# Designing a minibinder against a HicB family antitoxin

The target is a type II toxin-antitoxin system HicB family antitoxin from Candidatus Shapirobacteria, possibly a single domain of it.

Target sequence: METKVLNYHIIITPEKLNGKTVYNAYSPTLGVADWGKTAELAISNVKEAIECHLESLNKNKEPIPVEEVSDFMIAYTSVSLTSKHTPDFI

Starting binder sequence: SPEADRRLTEALSAEAGAVLEEYNRLISATSDPDRRYDLILEARNRLRAIARRVPDVDSRLRVFQMVNQVER

Folding the sequences together gives this model.
């Protein structure tokens, strides 16, 4: 029996839930999400969901999506918006 | 044993379904935002606790998916 370590990028997004900030955690590669009241809990919760998802795929002999370290890049860009009205930002 | 695991899986899956239904009913009937927040967290924690006890991994995955079906 051999243990494999797999690494997945997780996108953390703060959200409002009934006036309180919570954190969504999402794996774009696996399509698995969870959330928690802190970023750390959101990561822990999505990790648990991912582990179960991968275990199910493996049991059923289904392909396991994997990532390479370089598969994701984060970039920042600026764009200009010209408007005669105050836009509805959400 | 495999038979005991199947019976436990069935019982826990039924429990998870009942928990999801009851909490979603309570959440939908609750307007106080602090109470809703507590109910949502409680429901999710209950479902995760059930999932961890499910022997069959495919059934366990279904219970983990119920966590995301808790209303917000």
């Amino acid at each position: 029996m051999e243990t494999k370590v797999l690494n997945y990028h997780i996108i953390i997004t703060p959200e409002k839930l009934n006036g309180k900030t919570v954190y969504n955690a999402y794996s774009p590669t696996l399509g698995v999400a969870d959330w928690g009241k802190t970023a750390e809990l959101a990561i822990s919760n999505v990790k648990e969901a991912i582990e179960c998802h991968l275990e199910s795929l493996n049991k059923n002999k289904e392909p396991i999506p994997v990532e390479e370290v370089s598969d994701f890049m984060i970039a920042y860009t600026s764009v200009s918006l010209t408007s005669k009205h105050t836009p509805d930002f959400i | 044993s495999p038979e005991a695991d199947r019976r436990l899986t069935e019982a826990l899956s039924a429990e998870a379904g009942a928990v999801l239904e009851e909490y979603n009913r309570l959440i939908s009937a609750t307007s106080d935002p602090d109470r809703r927040y507590d109910l949502i967290l409680e429901a999710r924690n209950r479902l995760r606790a059930i999932a961890r006890r499910v022997p069959d991994v495919d059934s366990r995955l279904r219970v983990f998916q119920m966590v995301n079906q808790v209303e917000r």

All structures and binding effects described here are model predictions, and none is an experimental finding.

## The binder's outer positions

When arginine in place of Leu26 and leucine in place of Gln69 are introduced into the starting binder, predicted binding holds steady. These positions, in helices 1 and 3, make no lasting contact with the target before or after. The starting binder remains the incumbent, the best design yet, on which each new variant is built and judged.

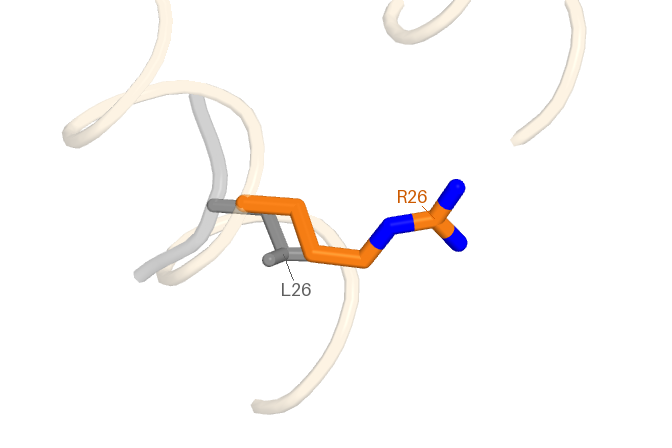
Arginine in place of binder Leu26 and leucine in place of Gln69, with old side chains gray, new ones orange and no target residue (blue in other close-ups) near enough to draw. Throughout, dashed lines are the polar contacts of just the one model drawn; the text counts only contacts that most of the models share.

The variant with alanine in place of Ser28 shows essentially unchanged binding in the model. Neither side chain engages the target from this helix 1 position, so the lost hydroxyl has no partner there. The incumbent stays.

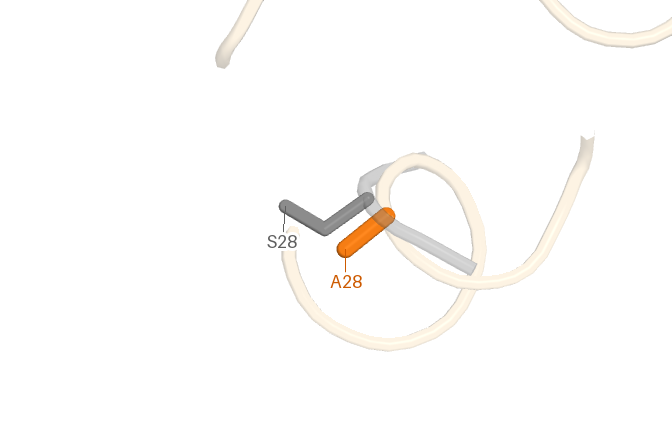
Alanine in place of binder Ser28, with no target residue close enough to draw.

## The charged contacts of helices 2 and 3

With alanine in place of Val57 and glutamate in place of Asp58, binding is likely to be far poorer. In the incumbent, Val57 of helix 3 rests against the target's Glu55, Ser56 and Lys59. Its neighbor Asp58 hydrogen-bonds to the target's Ser56 and Asn60 and forms a salt bridge with Lys59. The model cannot place the variant on the target with confidence. Alanine offers less surface and glutamate holds its charge farther out, so either edit could be responsible. Both are dropped.

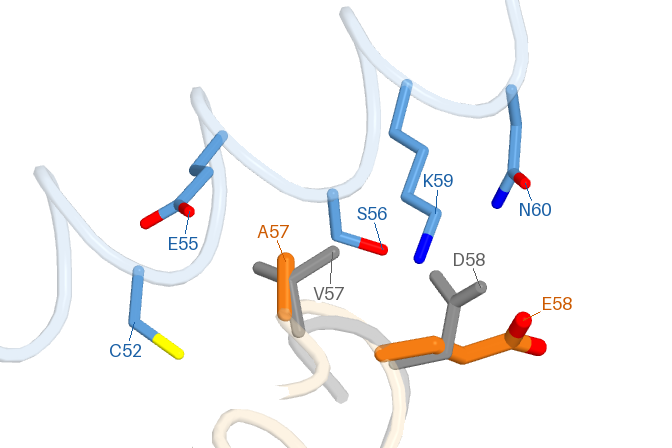
Alanine in place of binder Val57 and glutamate in place of Asp58, beside target Cys52, Glu55, Ser56, Lys59 and Asn60.

The interface with alanine in place of Arg44 and leucine in place of Arg60 is predicted to be worse than the incumbent's. In helix 2, Ala44 still touches the target's Trp35 but loses the salt bridge to the target's Asp34. In helix 3, Leu60 still touches the target's Cys52 but loses the bridge to Glu55. A new contact between binder Val57 and Cys52 does not compensate. Both edits remove charge and bulk, so the cost cannot be assigned to either, and neither is kept.

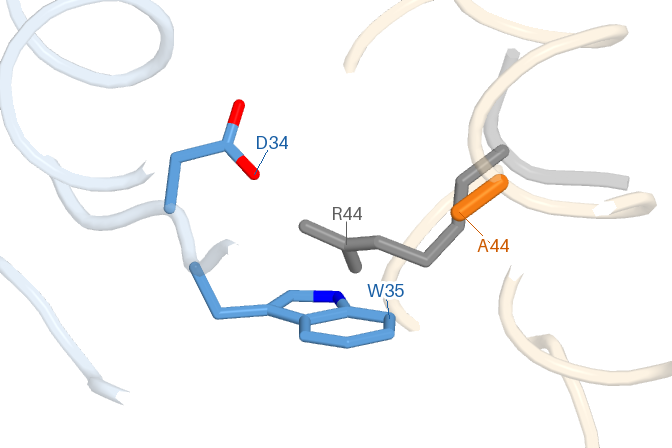
Alanine in place of binder Arg44, near target Asp34 and Trp35.

When glutamine in place of Arg48 is introduced, predicted binding declines sharply. From helix 2, Arg48 forms a salt bridge with the target's Asp34 and lies against its Asn45. The variant has no reliable modelled position on the target. Glutamine is polar but shorter and neutral, which suggests that this site needs arginine's reach, its charge or both. Arg48 stays.

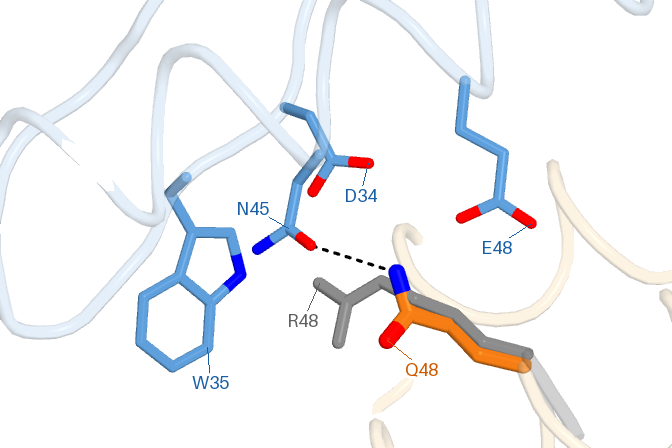
Glutamine in place of binder Arg48, near target Asp34, Trp35, Asn45 and Glu48.

The variant with alanine in place of the binder's own Asp34 shows about the same predicted binding. This helix 2 aspartate pairs with the target's Lys20, whereas alanine makes no persistent contact. A salt bridge near the edge of an interface often adds little, because water satisfies both charges almost as well, and that may apply here. The incumbent is retained.

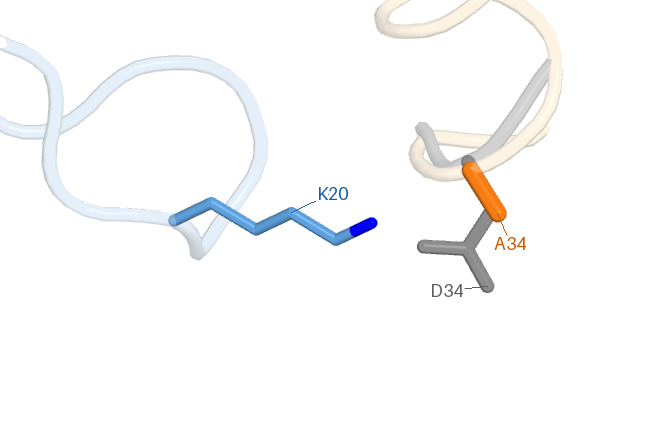
Alanine in place of binder Asp34, near target Lys20.

## Around the target's strands

With phenylalanine in place of Tyr37 and glutamine in place of Arg72, binding is likely to be better. Phe37, in helix 2, lies against the same target residues as the tyrosine: Leu17, Lys20 and Val22. At the binder's C-terminus, Gln72 gives up the arginine's salt bridge to the target's Glu15 and its contact with Leu17. No contact is gained, so the contacts alone do not explain the improvement. The variant becomes the incumbent, carrying both edits.

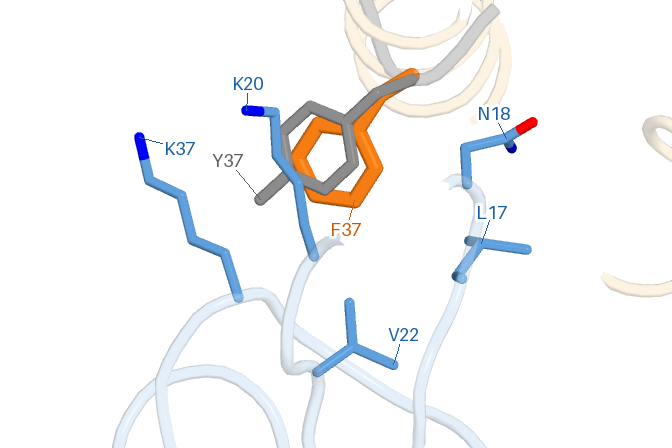
Phenylalanine in place of binder Tyr37, among target Leu17, Asn18, Lys20, Val22 and Lys37.

The interface with arginine in place of Gln72 is predicted to be better than the incumbent's. The restored arginine again pairs with the target's Glu15 and touches Leu17. This apparently outweighs the loss of binder Arg36's hydrogen bond to the target's Asn18 and binder Ile40's contact with Leu17.

This new incumbent differs from the start only by Phe37, so the earlier gain can now be credited to that edit. A ring without a hydroxyl plausibly suits the nonpolar surface of the target's Leu17 and Val22.

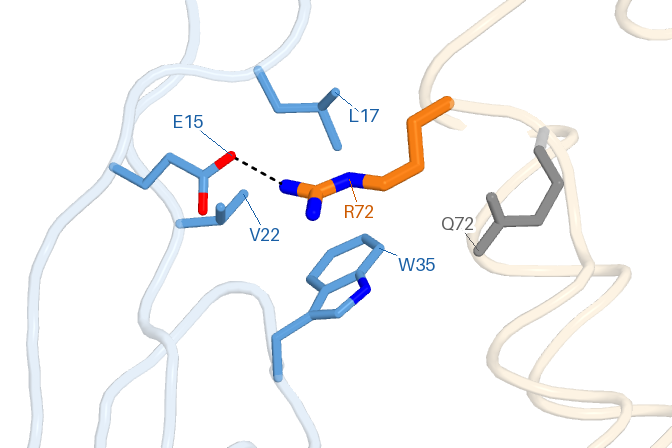
Arginine in place of binder Gln72, with the old binder laid onto the new pose, near target Glu15, Leu17, Val22 and Trp35.

## The target's Trp35 and Lys59 patches

When histidine in place of Leu41 and threonine in place of Asp56 are introduced, predicted binding declines steeply. In the incumbent, Leu41 of helix 2 leans on the target's Trp35, and Asp56, in the loop before helix 3, pairs with the target's Lys59. The model finds no dependable arrangement for the variant. One edit makes a hydrophobic contact more polar and the other removes a charge, but their effects cannot be separated. Both are discarded.

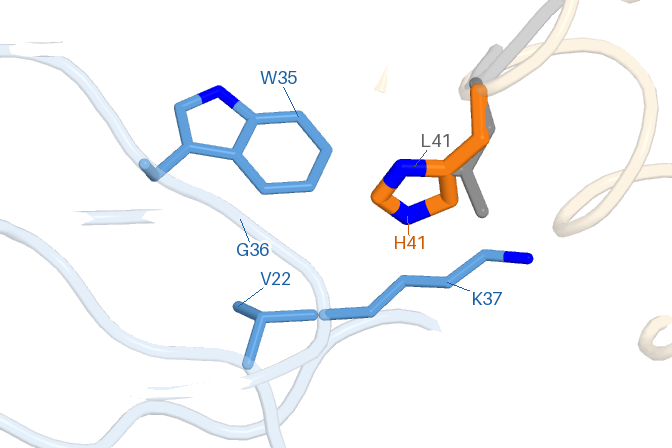
Histidine in place of binder Leu41, near target Val22, Trp35, Gly36 and Lys37.

The variant with arginine in place of Asp58 shows far poorer binding in the model. Arg58 keeps a hydrogen bond to the target's Asn60 but loses the one to Ser56, along with the salt bridge to Lys59. Binder Asp56 also lets go of Lys59, and binder Leu61 loses the target's His53. A long, positive side chain beside a lysine probably unsettles the whole patch. Together with the earlier variant containing glutamate, this suggests a preference for a short acid, and Asp58 stays.

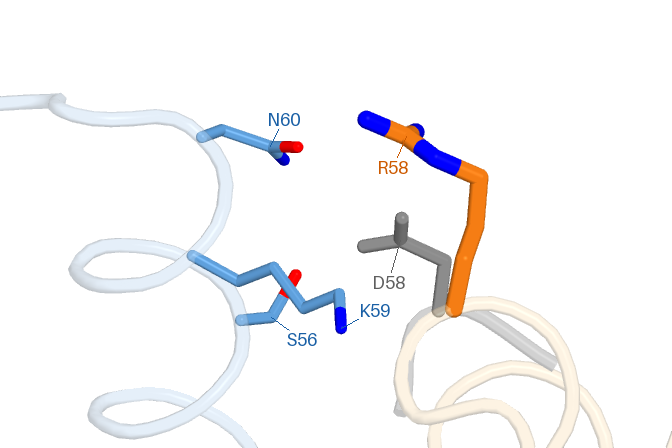
Arginine in place of binder Asp58, beside target Ser56, Lys59 and Asn60.

With proline in place of Asn24 and proline in place of Val57, binding is likely to be poorer. Position 24, in helix 1, has no lasting target contact either way. Pro57 still meets the target's Glu55 and Lys59, but not Ser56. Binder Phe37, Leu61 and Phe64 pick up the target's Lys37, Ser56 and Ala49, respectively, while binder Arg44 loses a hydrogen bond that the incumbent makes to the target's Trp35 backbone. Proline cannot donate a backbone hydrogen bond and can distort a helix, so even the distant edit might contribute. Neither is kept.

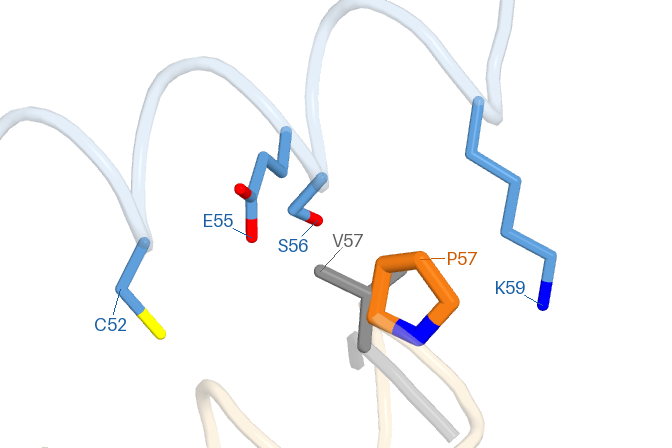
Proline in place of binder Val57, beside target Cys52, Glu55, Ser56 and Lys59.

## The middle of helix 2

The interface with tyrosine in place of Leu41 is predicted to be worse than the incumbent's. Tyr41 keeps the contact with the target's Trp35 and adds Lys37, and binder Phe37 now touches both as well. These extra contacts do not account for the decline. Perhaps a rigid, polar ring fits here less comfortably than leucine, which would also agree with the variant containing histidine. Leu41 remains.

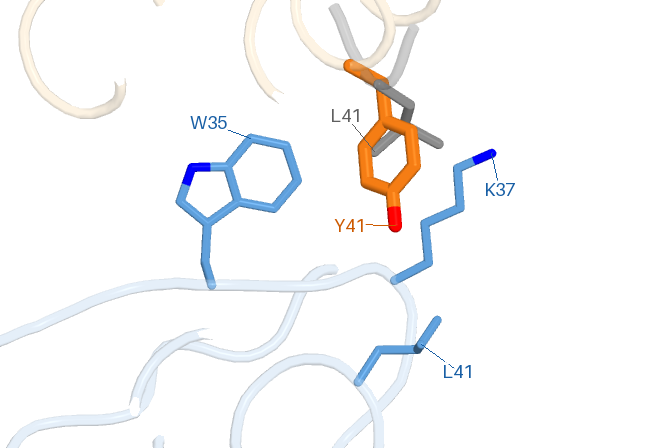
Tyrosine in place of binder Leu41, near the target's Trp35, Lys37 and Leu41.

When glutamine in place of Arg44 is introduced, predicted binding declines. Arg44 lies along the target's Trp35, hydrogen-bonds to its backbone and pairs with the target's Asp34. Gln44 still touches and hydrogen-bonds to Trp35, but the salt bridge is gone. Elsewhere, binder Ile40 regains the target's Leu17, and binder Arg48 and Arg72 form hydrogen bonds to the target's Trp35 backbone and Asn24, respectively. Glutamine may simply offer too little in exchange for arginine's size and charge. The incumbent stands.

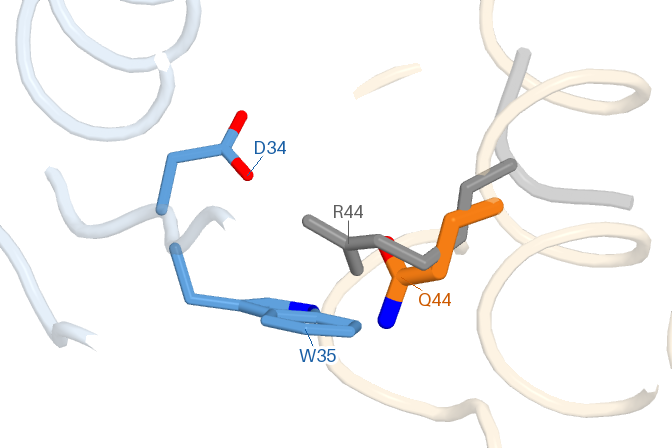
Glutamine in place of binder Arg44, near target Asp34 and Trp35.

The variant with tyrosine in place of Arg48 shows much poorer predicted binding. Tyr48 still touches the target's Asn45 and reaches its Asp34, but with a hydrogen bond where there was a salt bridge. Binder Arg36 recovers its bond to the target's Asn18, to little avail. Both neutral replacements tried here fare badly, so the positive charge is probably what matters. Arg48 is retained.

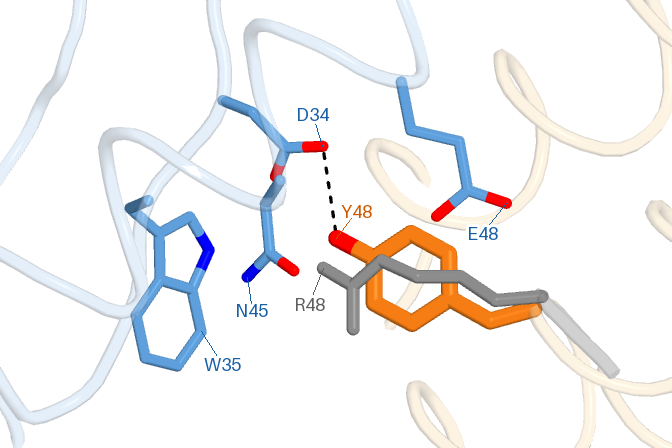
Tyrosine in place of binder Arg48, near target Asp34, Trp35, Asn45 and Glu48.

With tryptophan in place of Arg44, binding is likely to be better. Trp44 gives up the salt bridge to the target's Asp34 and the backbone hydrogen bond, but lies against both Trp35 and Val22 of the target. Binder Ile40 and Leu41 lose contact with Trp35, and Leu41 now meets the target's Lys37. In helix 3, Phe64 and Asn68 gain contacts with the target's Ala49 and Ala33, respectively.

Charge therefore appears dispensable at position 44 if something substantial replaces it. The broad indole ring probably covers nonpolar surface that alanine and glutamine cannot. This variant becomes the incumbent.

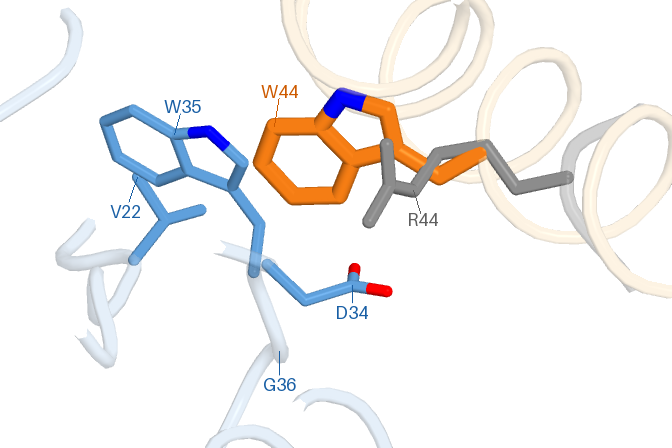
Tryptophan in place of binder Arg44, near target Val22, Asp34, Trp35 and Gly36.

## Glutamates on the binder's surface

The interface with lysine in place of Glu71 is predicted to be about equal to the incumbent's. Although this loop position adjoins binder Arg72, neither side chain holds a target contact, so the reversed charge has no direct partner. The edit is not kept.

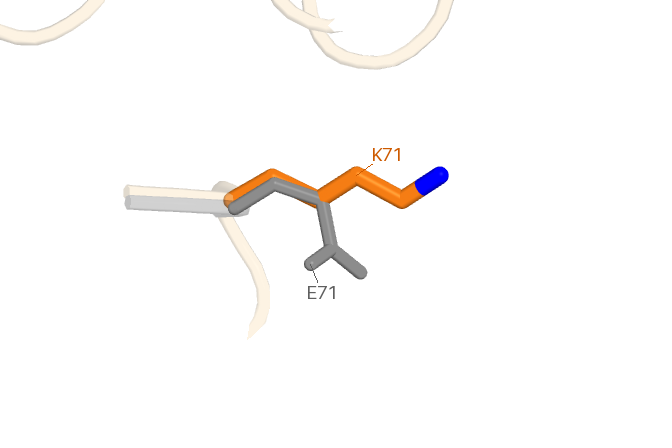
Lysine in place of binder Glu71, with no target residue close enough to draw.

When arginine in place of Glu22 is introduced, predicted binding holds steady. Neither residue engages the target from this helix 1 position, and the incumbent stays.

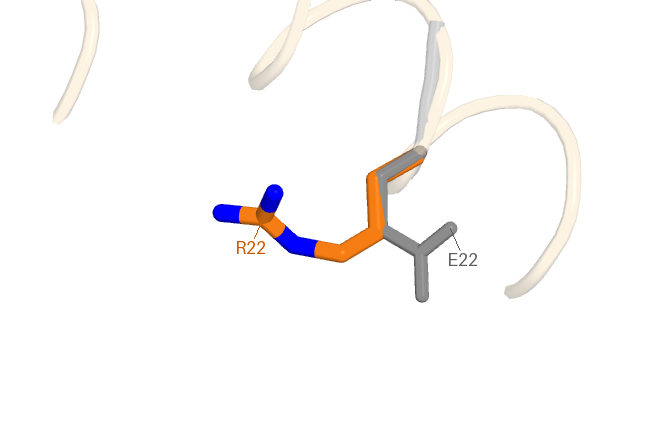
Arginine in place of binder Glu22, with no target residue close enough to draw.

## What this target wants from a binder

The best design overall carries phenylalanine in place of Tyr37 and tryptophan in place of Arg44. Its modelled interface is confident, and it is predicted to bind far better than the starting binder.

Final binder sequence: SPEADRRLTEALSAEAGAVLEEYNRLISATSDPDRRFDLILEAWNRLRAIARRVPDVDSRLRVFQMVNQVER

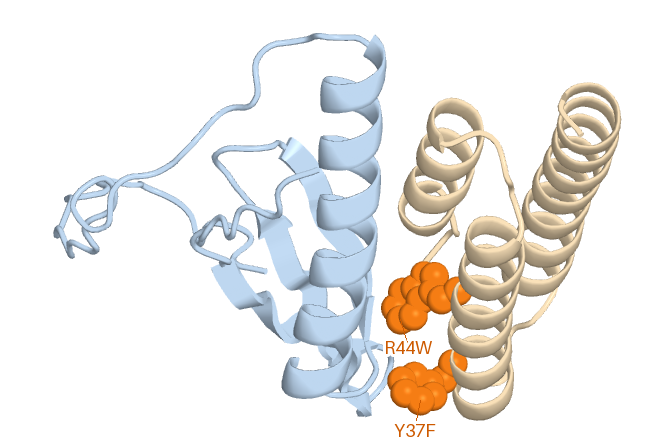
The whole final complex, with the target pale blue, the binder pale orange and the side chains that differ from the start as orange spheres.

Against the target's strands, the predictions favor large, mostly nonpolar rings on helix 2: Phe37 over the target's Leu17, Lys20 and Val22, and Trp44 over Val22 and Trp35. Between them, they prefer leucine to tyrosine at position 41. They also favor arginine at binder position 48, facing the target's Asp34, and at position 72, facing Glu15.

Against the target's helix, they favor a short acid at binder position 58, where aspartate engages Ser56, Lys59 and Asn60. The binder's Asp56, Val57 and Arg60 support this patch, though each was changed only alongside another edit. Binder Arg52, Leu61, Phe64 and Asn68 also contact the target, but their preferences are untested.

The predictions argue against a neutral residue at binder position 48, a positive one at 58 and a smaller one such as glutamine at 44, and less certainly against the prolines tried in the helices. They show little response to removing the binder's Asp34 salt bridge or to the other edits away from the target.